Mutating a nanobody against RQC P-site tRNA stabilizing factor

The target was the RQC P-site tRNA stabilizing factor from Eubacterium.

Target sequence: MRVDKFLKNARLIKRRTVGKAACDGGRIMINGKEAKPGSRLKVGDILTIAYGDGEQKIEVLELLEHAPKDKATEMYREL

Starting nanobody, numbered sequentially rather than by an antibody scheme: EVQLVESGGGLVQAGGSLRLFCAASGFNVRNSPIAWLRQAPGKRREWVADINLFGTINYADSVKDRFTISRDNAKNTVSLQMNSLKPEDTAIYFCARGLLNFSGGPLKEDDDYNYWGQGTQVTVSS

Every structure and binding outcome here came from computation, not measurement.

The first mutant changed the binder's Asn28 to Thr, Asn101 to Asp and Gly105 to Glu, which greatly weakened the predicted association relative to the starting design. Asn28, in CDR1, had hydrogen-bonded to target Glu78, while the two CDR3 residues had no steady partners. The mutant could not be placed reliably on the target, and no single mutation could be blamed.

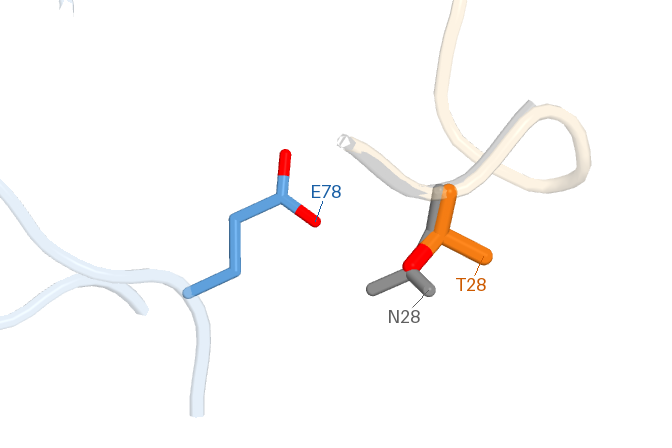
Asn28 to Thr near target Glu78, laid onto the earlier design's pose, with the old side chain gray, the new one orange and the target blue. Each close-up shows one of several predicted models, with close polar atoms joined by dashes; a bond that most other predictions lack is treated as absent in the text.

With Phe27 to Ile, Leu53 to Ile and Phe102 to Leu, the binder was predicted to bind far less readily than the starting design. Phe27 had only grazed target Glu78, and Leu53 had rested on target Tyr51. Phe102, in CDR3, had nestled among target Val18, Ala22, Arg27 and Ile49. A smaller leucine may have filled that site poorly, but no dependable pose emerged to show it.

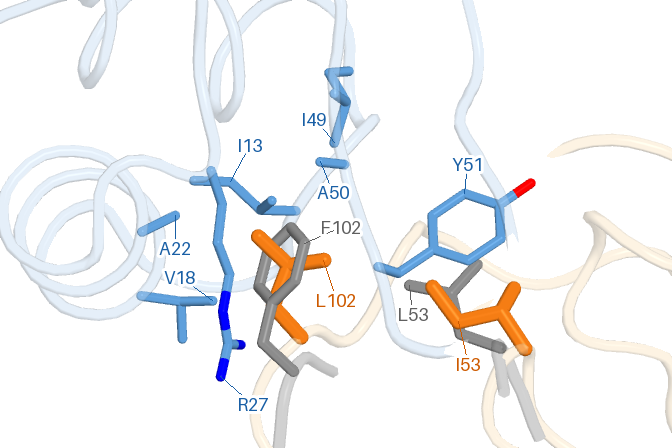
Phe102 to Leu and Leu53 to Ile, with target Val18, Ala22, Arg27, Ile49 and Tyr51.

For the mutant combining Phe27 to Leu and Leu99 to Gln, the modelled interface was much worse, so the starting design stood. Leu99, in CDR3, had lain against target Arg11, Ile13 and Lys14. Arginine and lysine have long hydrocarbon stems, which polar glutamine may have covered less well, although the mutant's placement was uncertain.

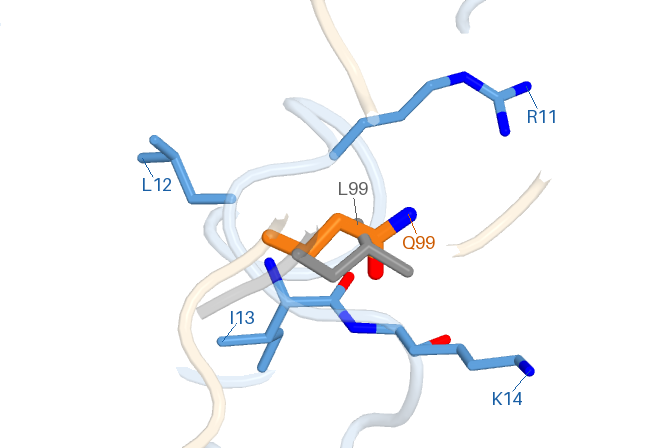
Leu99 to Gln beside target Arg11, Ile13 and Lys14.

Changing Asp111 to Ser alone appeared to leave predicted affinity higher. This CDR3 residue traded a salt bridge with target Lys14 for a hydrogen bond to the same lysine. Charged groups are costly to strip of water, so a small neutral partner may have been the better bargain, especially as binder Asp112 already paired with that lysine. This became the best design so far.

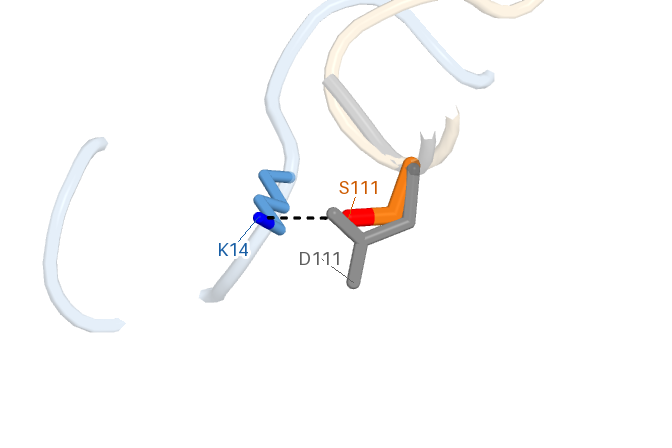
Asp111 to Ser beside target Lys14.

Relative to that design, Asn114 to Asp sharply weakened the computed association and was dropped. Asn114, in CDR3, had hydrogen-bonded to the backbone of target Arg11. An aspartate side chain cannot donate a hydrogen bond as asparagine can, which may have mattered, but the mutant had no trustworthy pose to inspect.

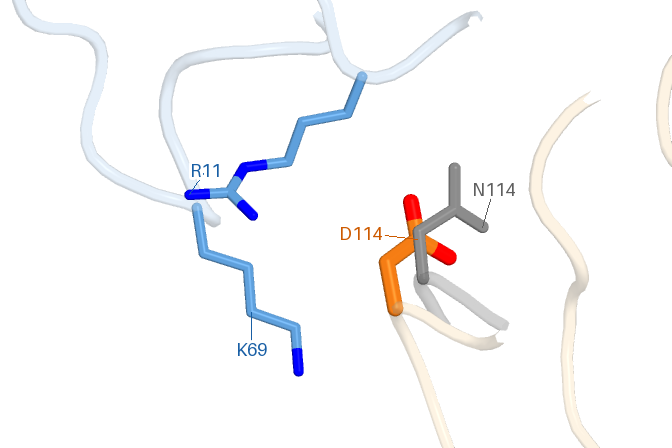
Asn114 to Asp near target Arg11 and Lys69.

With Leu99 to Tyr, Glu109 to Asp and Asn114 to Asp together, the binder was expected to bind more readily. Tyr99 covered target Arg11, Ile13 and Lys14 as leucine had, and position 109 still lacked a steady partner. Asp114 gave up the bond to the backbone of target Arg11 but lay against that arginine, formed a salt bridge with it, and made a backbone hydrogen bond to target Lys69. Binder Ser111 also gained a backbone hydrogen bond to target Lys14. Since Asp114 had been harmful alone, its value apparently depended on its companions. All three mutations were carried forward.

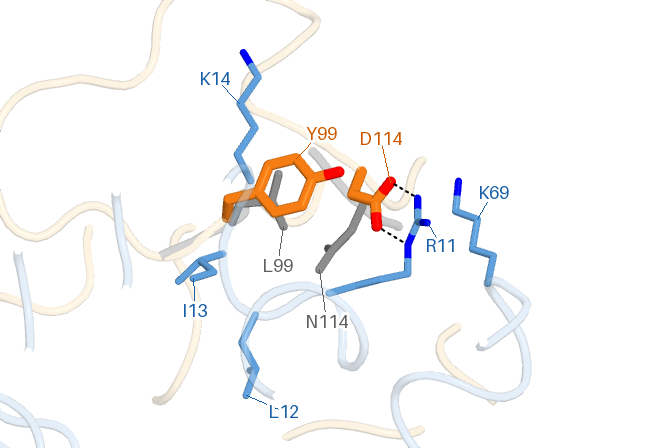
Leu99 to Tyr and Asn114 to Asp, with target Arg11, Ile13, Lys14 and Lys69.

For the Tyr115 to Lys mutant, predicted binding was far worse than for the best design so far. Tyr115, in CDR3, had leaned on target Lys69 and hydrogen-bonded to its backbone, whereas the new lysine merely brushed target Asp70. Binder Asp114 lost its salt bridge, and binder Asn31 its backbone bond to target Gln56, although CDR2 picked up new contacts. A positive charge was probably unwelcome near target Arg11 and Lys69, and the ring was probably missed. Tyr115 stayed.

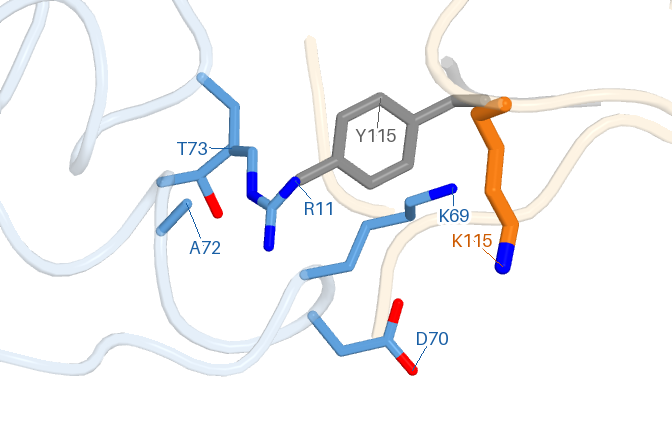
Tyr115 to Lys among target Arg11, Lys69, Asp70 and Thr73.

Combining Asn31 to Asp, Leu53 to Thr and Asp114 to Leu seemed to leave modelled affinity lower, and none was kept. Asn31, in CDR1, had hydrogen-bonded to target Gln56 and Glu78; aspartate lost those bonds and brought a negative charge close to the glutamate. Thr53 still touched target Tyr51. Leu114 kept the backbone bond to target Lys69 but could not form the salt bridge with target Arg11. Either change in charge could have contributed.

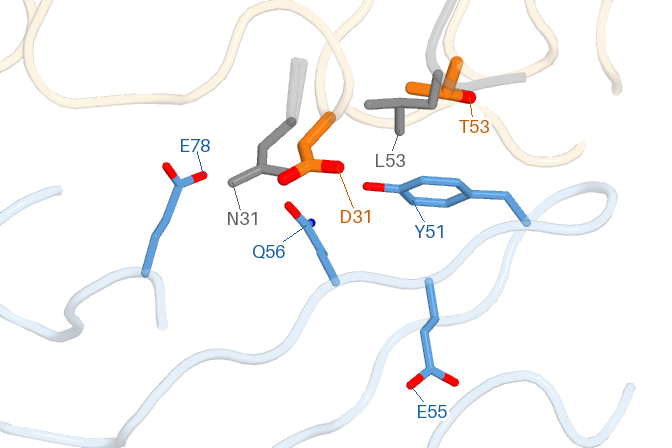
Asn31 to Asp and Leu53 to Thr, with target Tyr51, Gln56 and Glu78.

Reverting Tyr99 to Leu and Ser111 to Asp greatly weakened the predicted association relative to the best design so far, which was retained. Tyr99 had covered the target's Arg11 to Lys14 stretch, and Ser111 had hydrogen-bonded to that lysine. No reliable pose remained, just as when Leu99 and Asp114 had been paired before, hinting that the two suited each other poorly.

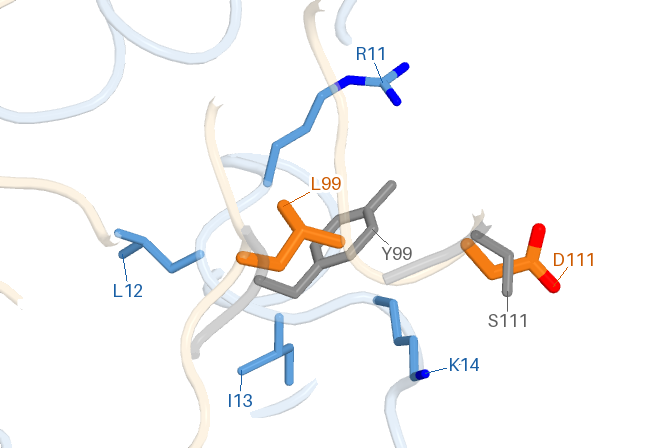
Tyr99 to Leu and Ser111 to Asp, with target Arg11, Ile13 and Lys14.

With Tyr99 to Leu and Asp114 to Asn, the binder was predicted to bind less readily, and the pair was set aside. Leucine touched the same target residues as tyrosine. Asn114 exchanged the salt bridge with target Arg11 for a bond to its backbone, and binder Ser111 lost its backbone bond to target Lys14. Because Asp109 was still present, the comparison suggested that Tyr99 and Asp114 were useful as a pair.

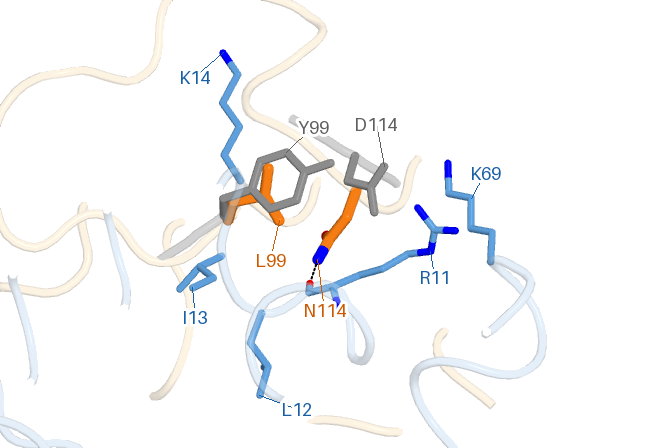
Tyr99 to Leu and Asp114 to Asn, with target Arg11, Ile13, Lys14 and Lys69.

For the mutant carrying Asn28 to Thr and Asn58 to Tyr, computed binding was better. Thr28 preserved the hydrogen bonds to target Glu78, position 58 in CDR2 had no steady contact before or after, and binder Asp112 lost its salt bridge with target Lys14. These contacts did not explain the gain. Both mutations entered the best design so far, showing that Thr28, once part of a poor mutant, was acceptable in other company.

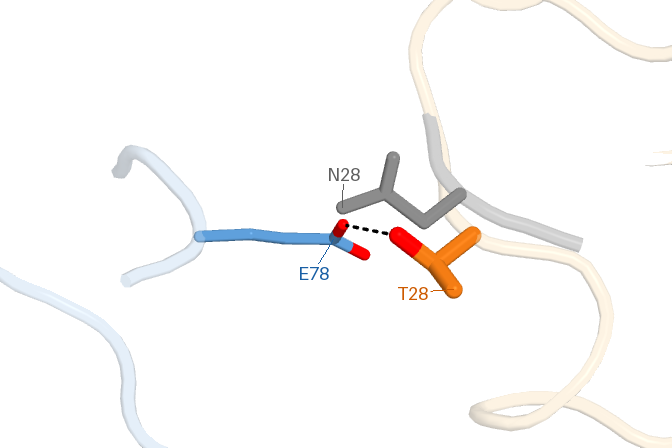
Asn28 to Thr beside target Glu78.

Changing Tyr99 to Asn and Asp112 to Asn appeared to leave predicted affinity far lower, and neither was adopted. Asp112 had by then only skimmed target Lys14, whereas Tyr99 had spread across target Arg11, Ile13 and Lys14. Losing that broad side chain was the likelier cause, though the mutant's position on the target was unresolved.

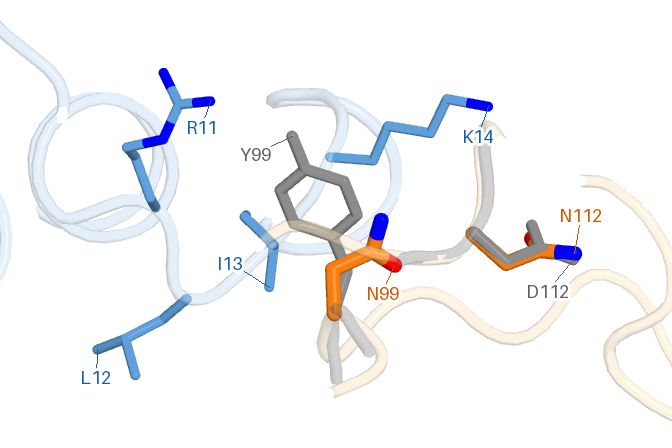
Tyr99 to Asn and Asp112 to Asn, laid onto the earlier design's pose, with target Arg11, Ile13 and Lys14.

Relative to the best design so far, Phe54 to Met, Phe102 to Ile and Asp114 to Ser severely weakened the modelled association. Phe54, in CDR2, had sat against target Arg27, Tyr51 and Gly52, but methionine met target Asp53 and Gly54 instead. Ile102 no longer reached target Val18, Ser114 lacked the salt bridge to target Arg11, and binder Asn31 lost its hydrogen bonds to target Tyr51 and Gln56. The damage could not be assigned to one mutation, and all were discarded.

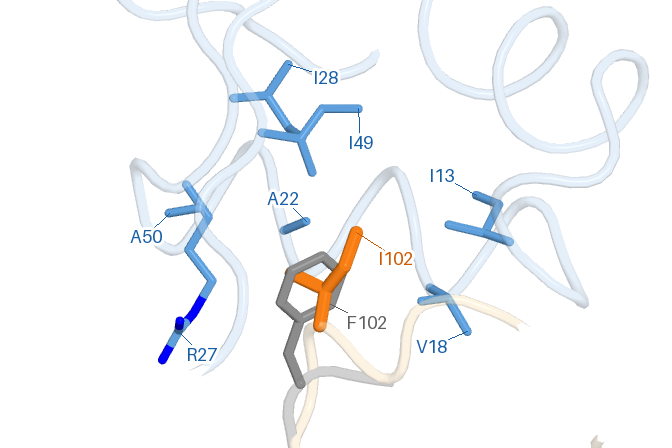
Phe102 to Ile among target Val18, Ala22, Arg27 and Ile49.

With Leu100 to Asp alone, the binder was expected to bind much less readily. Leu100, in CDR3, had paired backbone to backbone with target Leu12 while its side chain pressed against that leucine and target Ile49. The mutant found no convincing pose, plausibly because a charge is costly to bury against such oily residues. Leucine was kept.

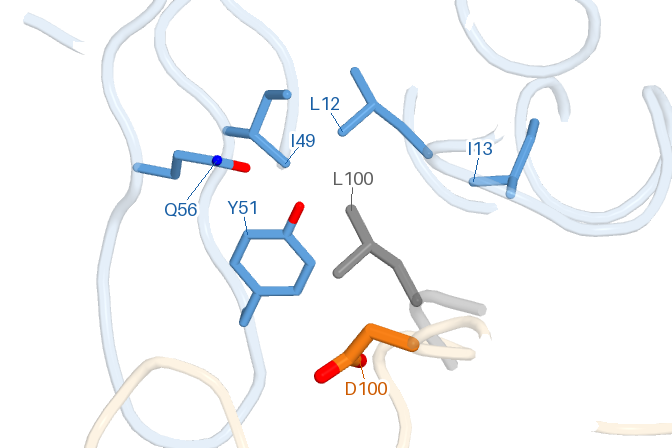
Leu100 to Asp near target Leu12, Ile13 and Ile49.

For the mutant with Asn31 to Trp and Leu53 to Phe, predicted binding was far worse, and neither went forward. Trp31 lay against target Tyr51, Glu55 and Gln56 without asparagine's hydrogen bonds, while Phe53 remained on that tyrosine. Binder Phe54 lost contact with target Tyr51, and binder Leu100 with target Ile49. The larger rings may have crowded other residues out of place.

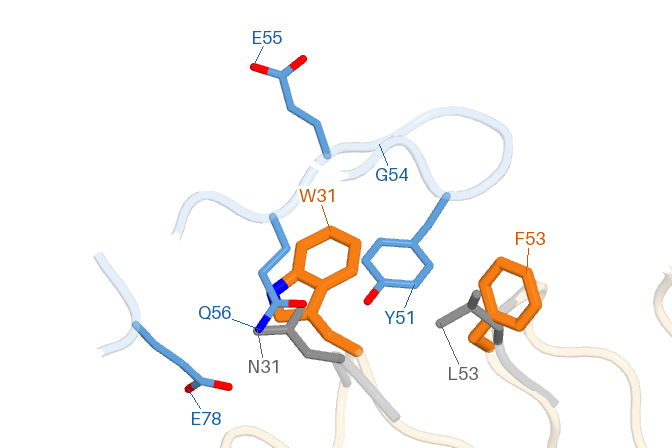
Asn31 to Trp and Leu53 to Phe, with target Tyr51, Glu55 and Gln56.

Changing Ser111 to Tyr seemed to leave computed affinity much lower, so serine stayed. The backbone bond to target Lys14 survived, but the side-chain bond did not, and new contacts with target Glu78 and Arg11 elsewhere did not compensate. Together with the aspartate comparison, this suggested that position 111 suited a small, neutral hydrogen-bonding group.

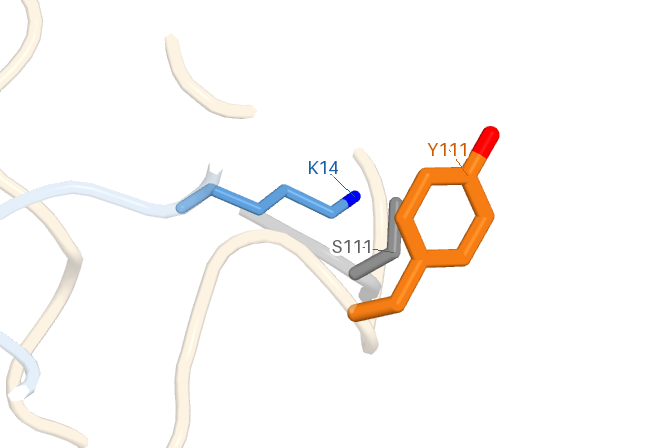
Ser111 to Tyr beside target Lys14.

Relative to the best design so far, Arg30 to Ser, Tyr99 to Phe and Phe102 to Met greatly weakened the predicted association and were rejected. Arg30, in CDR1, had hardly reached target Tyr51, while the other two had been closely packed. Removing the hydroxyl at 99, or the ring at 102 that met target Val18 and Ile49, may have mattered, but without a credible pose the cause remained open.

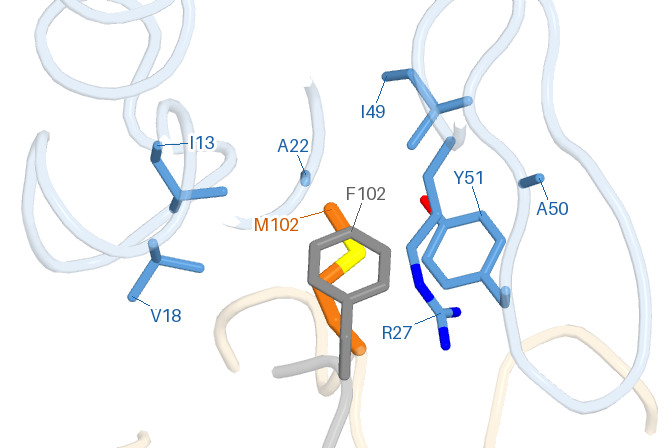
Phe102 to Met among target Val18, Ala22, Arg27 and Ile49.

The best design overall carried Asn28 to Thr, Asn58 to Tyr, Leu99 to Tyr, Glu109 to Asp, Asp111 to Ser and Asn114 to Asp. It was predicted to bind far better than the starting design, with a confidently modelled interface.

Final sequence: EVQLVESGGGLVQAGGSLRLFCAASGFTVRNSPIAWLRQAPGKRREWVADINLFGTIYYADSVKDRFTISRDNAKNTVSLQMNSLKPEDTAIYFCARGYLNFSGGPLKDDSDYDYWGQGTQVTVSS

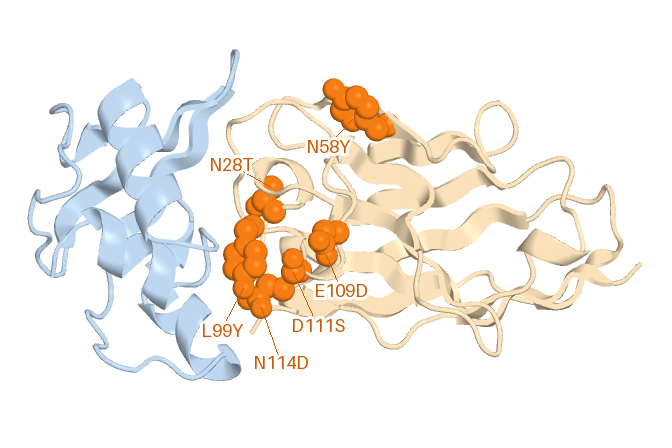
The whole final complex, with the target pale blue, the binder pale orange and side chains that differ from the start as orange spheres.

The predictions favored a binder whose CDR3 supplied hydrophobic packing: leucine at 100 against target Leu12 and Ile49, phenylalanine at 102 among target Val18, Ala22, Arg27 and Ile49, and tyrosine at 99 across target Arg11, Ile13 and Lys14. Around these they favored a small serine at 111 for target Lys14, tyrosine at 115 for target Lys69, and aspartate at 114 for target Arg11, the last only in designs that also had Tyr99.

In the other loops, the preferred design used compact, neutral hydrogen-bonding residues, with Thr28 facing target Glu78 and Asn31 facing target Tyr51 and Gln56, while binder Leu53 and Phe54 covered that tyrosine. Binder Val2 and Arg97 met target Thr73 and Tyr76 respectively but were never varied.

Single mutations argued against aspartate at 100, lysine at 115, and aspartate or a bulky ring at 111. Less certainly, because the mutations came in groups, the predictions also disfavored acid or bulk at 31, polar amides at 99, and removing the aromatic rings at 54 and 102.